# Reading side-chain swaps in a nanobody against CitE1

The target is L-malyl-CoA/beta-methylmalyl-CoA lyase (CitE1) from Haloarcula marismortui.

Target sequence: MTRLCRTFQTAPAAIPNDNSAKFLVSGLTSKGFQAPDWLVPDIEDGTAPSMKDEAVDNIIEHIPDHADDFAGDILPRVEWAYDDANARERGIEQVTRLAEAVGEELDGFVFPKVGRLDDVRDAAGVIADAERDAGLPEGTLEMAIILETAPGRSDLREICQYATDSRLSGLVFGPVDYTAELGGRTLDGERPRWDGLLEALSNETSAADIVAIGGPFDQLFHERAGVTYYNAEGYADQVAYEATIGIDGSWSLHPKQTEQANRIHMPTVEEMERDLHKIESFNEAKREGTGAVVVDGQMVDEATYKNFANTVKTVRAIDETHPAQTEAYYDDDLLARARDVELIFG

Starting nanobody, numbered sequentially: QVQLVESGGGMVQPGGSLRLSCAASGFTFSSYEMSWVRRAPGKGPEWVSYISESGGSTSYADSVKGRFTISRDNAKNTLYLQMNSLKPEDTALYYCARGFYVYYRGTYRYGMDVWGQGTQVTVSS

All structures and effects of swaps described here are computed predictions, not measurements.

## Round 1: R98K, R105Y, G106K

Assume these swaps enter the binder's CDR3 loop. Is binding predicted to drop?

Prediction: No, it stays level, and the starting design remains the baseline.

Y105 packs against target D45 and V176, giving up arginine's salt bridges to target D45 and D177. Meanwhile, K106 reaches target P49, and R98K removes a close approach to the like-charged target K256. Gains and losses may cancel.

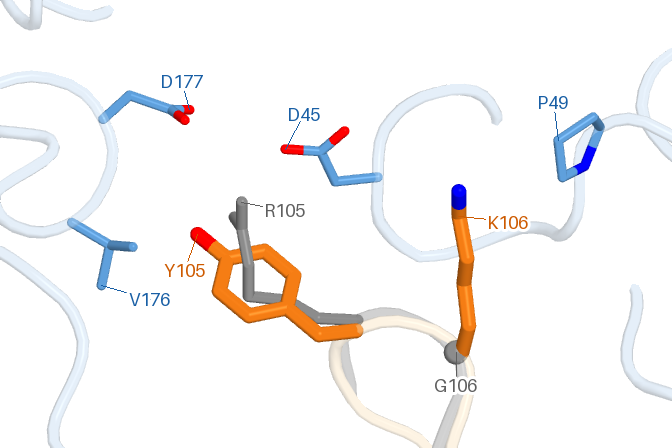
R105Y and G106K near target D45, P49, V176 and D177, with old side chains gray, new ones orange and target residues blue. In every panel, a dashed line is a polar contact in that particular model; the text follows the consensus of the predictions, so the two can differ.

## Round 2: Y103E, Y110W

Would these CDR3 swaps hurt how the binder sticks?

Prediction: No, likely no real effect, so neither is kept.

Y103 lies against target P12, I15, P16, F23 and G46, of which glutamate retains only P12 and G46. Y110W loses a backbone hydrogen bond to target T228. Binder Y101, V102 and Y108 gain contacts, which may compensate.

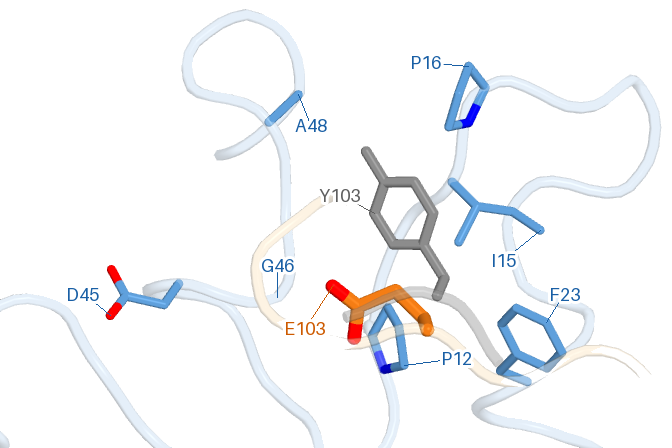
Y103E among target P12, I15, P16, F23 and G46.

## Round 3: S31Q, G99A, Y101T

How would you characterise the impact of these swaps on the bound state?

Prediction: The modelled bound state is stabilised, and this design becomes the baseline.

Binder positions 31 in CDR1 and 99 in CDR3 make no lasting target contact before or after. T101, like the tyrosine it replaces, only grazes target F23 and H254. The contacts do not explain the gain.

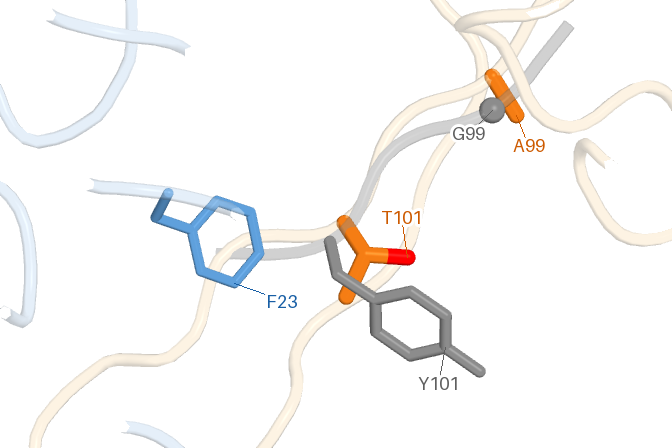
Y101T and G99A, shown with target F23.

## Round 4: V102F, Y108V

Is it correct to say that this CDR3 variant outperforms the baseline?

Prediction: No, it is expected to underperform by a wide margin and is discarded.

V102 sits against target L220 and H254, and the larger phenylalanine adds target F221, Y230, L253 and Q257. Y108V, however, loses its packing against target I15 and P16 and its hydrogen bond to the P16 backbone. Binder M112 also loses a backbone hydrogen bond with target T228. Either the missing tyrosine or a loop displaced by phenylalanine could be responsible.

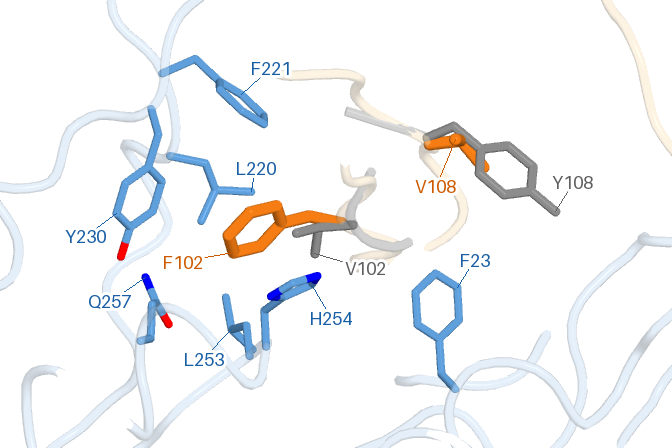
V102F and Y108V with target F23, L220, F221, Y230 and H254.

## Round 5: Q31S, E33Y, A99G

Does binding survive these CDR1 and CDR3 swaps intact?

Prediction: Yes, predicted binding is unchanged, and the baseline stays.

S31 gains a glancing contact with target K22, Y33 loses one, and binder position 99 still has none. Undoing two round 3 swaps at no cost hints that T101 mattered there, although E33Y clouds the comparison.

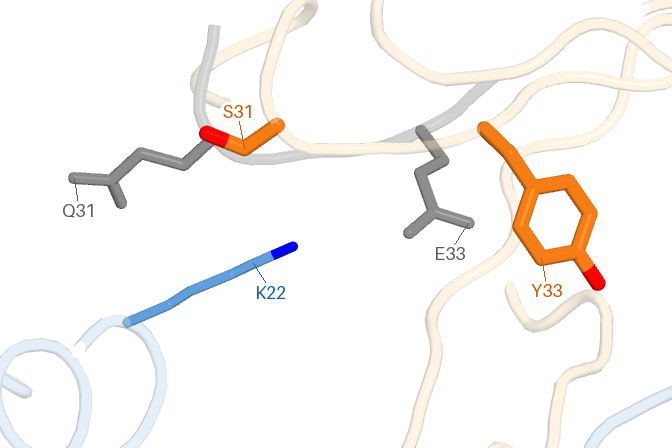
Q31S and E33Y near target K22.

## Round 6: Y104V, Y110W

Assume CDR3 takes these swaps. Is binding predicted to drop?

Prediction: No, it holds steady, and neither is carried forward.

Y104 packs against target D218 and L253, whereas the smaller valine only brushes target L220 and L253. Either ring at binder position 110 skims target F221 and T228. The packing from Y104 appears dispensable here.

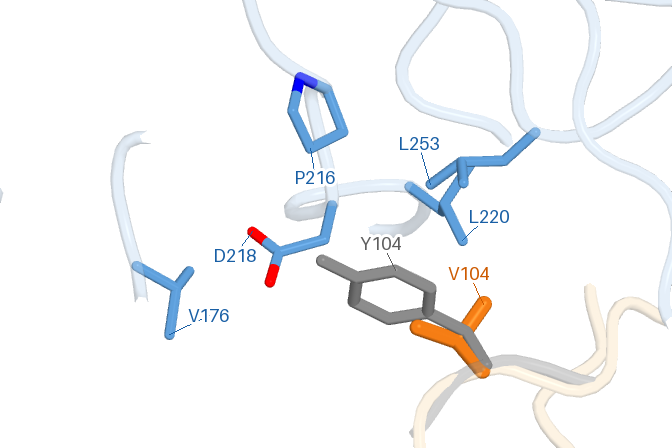
Y104V beside target D218, L220 and L253.

## Round 7: A99G, V114Y

Would these CDR3 swaps hurt the binder's grip?

Prediction: No, they should actually help slightly, and both join the baseline.

Neither position holds a target contact before or after. An effect on loop shape is possible, but the contacts offer no explanation.

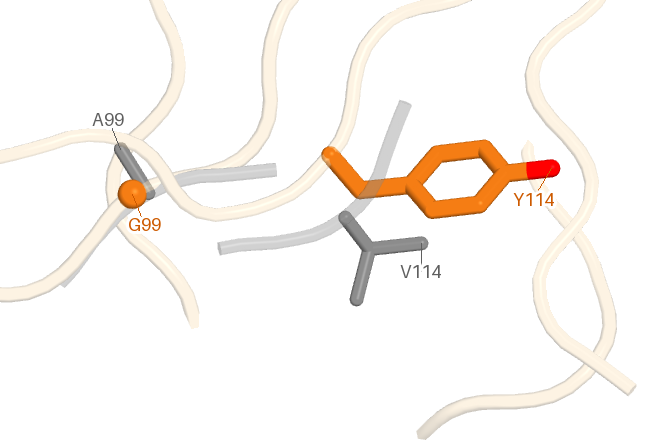
V114Y and A99G, with no target residue close enough to draw.

## Round 8: M11L, P45R

How would you characterise the effect of these framework swaps on the bound state?

Prediction: It is essentially unaltered in the model, so the baseline stands.

Binder position 11 stays out of the interface. P45 rests against the hydrophobic target V227, while arginine only grazes target A225 and V227, suggesting that this packing contributes little.

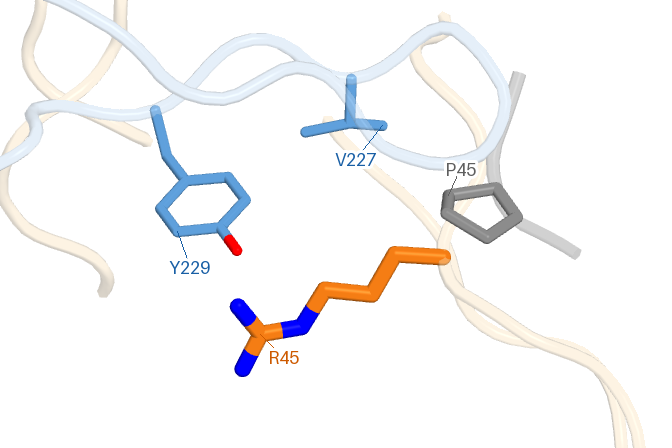
P45R near target V227 and Y229.

## Round 9: Y110T, Y114V

Is it fair to say that this CDR3 variant outperforms the baseline?

Prediction: No, it is predicted to underperform and is dropped.

Y110T loses the backbone hydrogen bond to target T228, but Y110W did so in round 2 without a net penalty, so losing the aromatic ring may matter more. Y114V makes no contact itself and reverses part of round 7. Its neighbour D113 loses its packing and salt bridge with target K256, which either swap could cause.

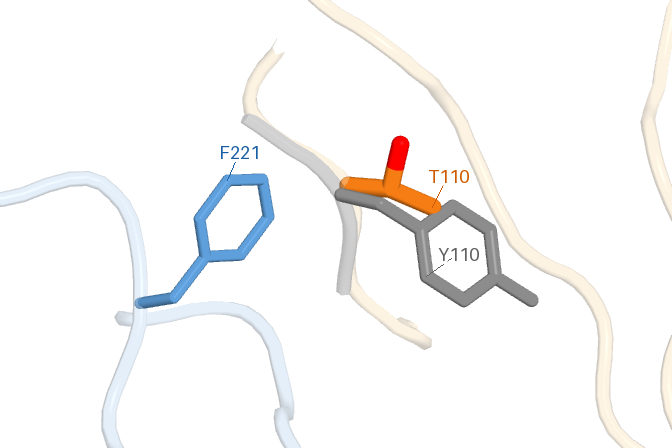
Y110T beside target F221.

## Round 10: P88S

Does binding survive this framework swap intact?

Prediction: Yes, it is expected to stay about the same, and P88 is retained.

Neither proline nor serine engages the target. Binder R109 gains packing against target L220, with no evident benefit.

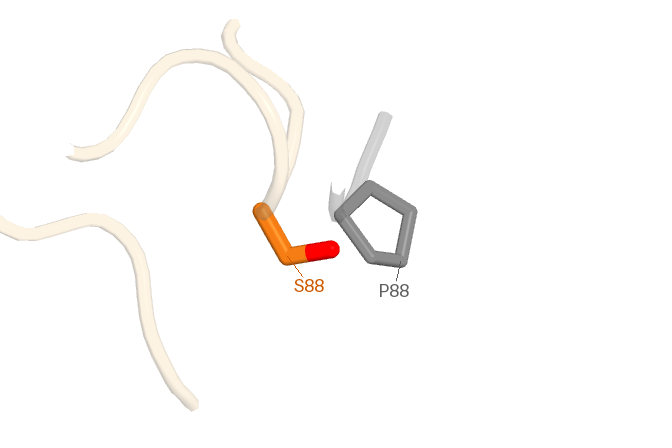
P88S, with no target residue near enough to show.

## Round 11: P45R, A75V, E89D, R109K

Assume these swaps arrive together. Is binding predicted to fall?

Prediction: No, it stays level, leaving the baseline in place.

In CDR3, K109 preserves arginine's positive charge and its packing against target F221. In the framework, R45 again loosens the contact with target V227, while positions 75 and 89 remain outside the interface.

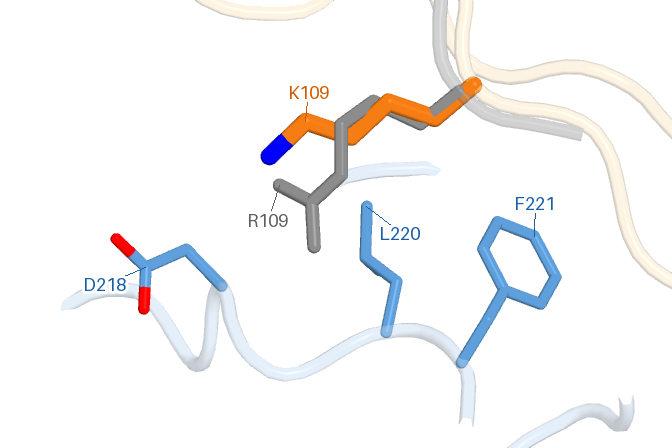
R109K with target D218, L220 and F221.

## Round 12: Q31R, Y32W, S59Y, R105K

Would these swaps hurt how the binder holds on?

Prediction: No, they should help, and all enter the baseline.

In CDR1, Q31 has no lasting partner, but the longer arginine hydrogen-bonds to target S26, T29 and S30, as well as the S26 backbone. Its many donors suit this hydroxyl-rich patch. Y32 only brushes target Q34, whereas the broader tryptophan packs against target H254 and K256.

Position 59 in CDR2 stays out of contact. In CDR3, R105K trades salt bridges with target D45 and D177 for one with target D218. The CDR1 contacts are the likeliest source of the gain, though neither CDR1 swap is tested alone.

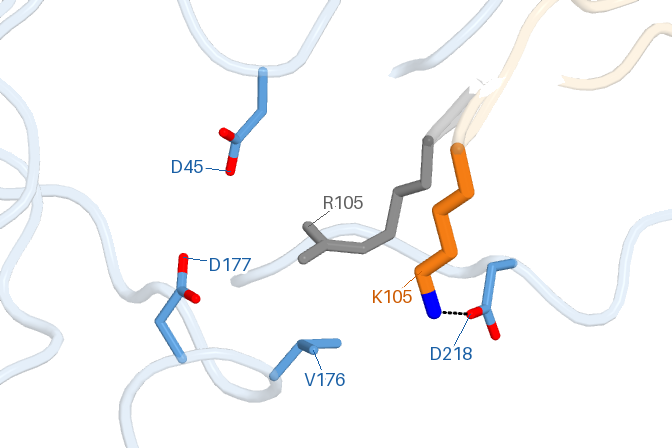
R105K among target D45, V176, D177 and D218.

## Round 13: E53D

How would you describe this CDR2 swap's impact on the bound state?

Prediction: The modelled complex is about as stable as before, so E53 stays.

The shorter aspartate keeps the salt bridge to target K22, so either acid seems to have enough reach.

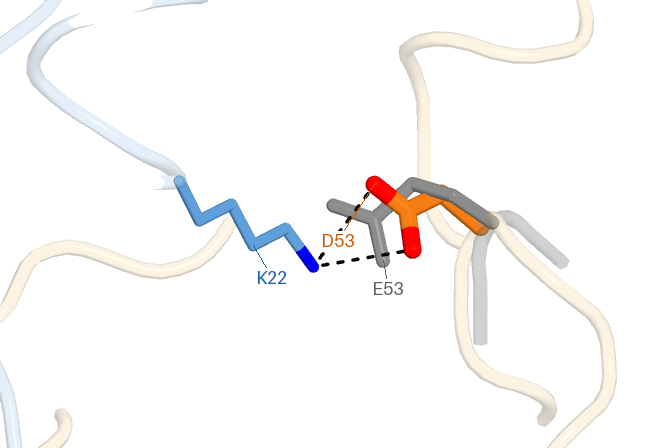
E53D beside target K22.

## Round 14: K105R

Is it correct to say that restoring this CDR3 arginine beats the baseline?

Prediction: No, computed performance is on par, and K105 stays.

Arginine loses the salt bridge to target D218, merely skimming it and target V176. The tie suggests that R105K did not drive the gain in round 12.

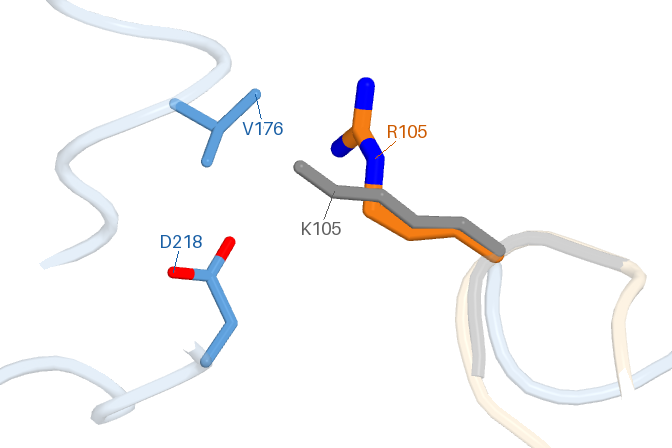
K105R near target V176 and D218.

## What this target wants

The best design comes from round 12 and is predicted to bind far better than the start. It carries S31R, Y32W, S59Y, Y101T, R105K and V114Y.

Final sequence: QVQLVESGGGMVQPGGSLRLSCAASGFTFSRWEMSWVRRAPGKGPEWVSYISESGGSTYYADSVKGRFTISRDNAKNTLYLQMNSLKPEDTALYYCARGFTVYYKGTYRYGMDYWGQGTQVTVSS

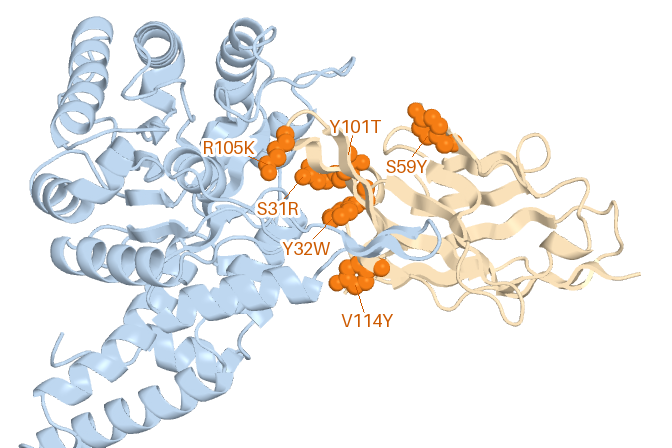
The final complex, with the target pale blue, the binder pale orange and side chains that differ from the start as orange spheres.

The predictions favor an aromatic, hydrophobic CDR3. Binder F100 and V102 cover the target patch around L220, F221 and H254, while binder Y103 and Y108 cover target I15 and P16. The backbone at binder Y110 and M112 hydrogen-bonds to the target strand at T228 and Y230.

Around this core, they favor a long hydrogen-bond donor at binder position 31 together with a large ring at 32. Acids at binder positions 53 and 113 pair with target K22 and K256, respectively, while binder positions 45, 103, 104 and 105 tolerate the substitutions tried.

The combinations to avoid are a bulky residue at binder position 102 with a small one at 108, and small side chains replacing both Y110 and Y114.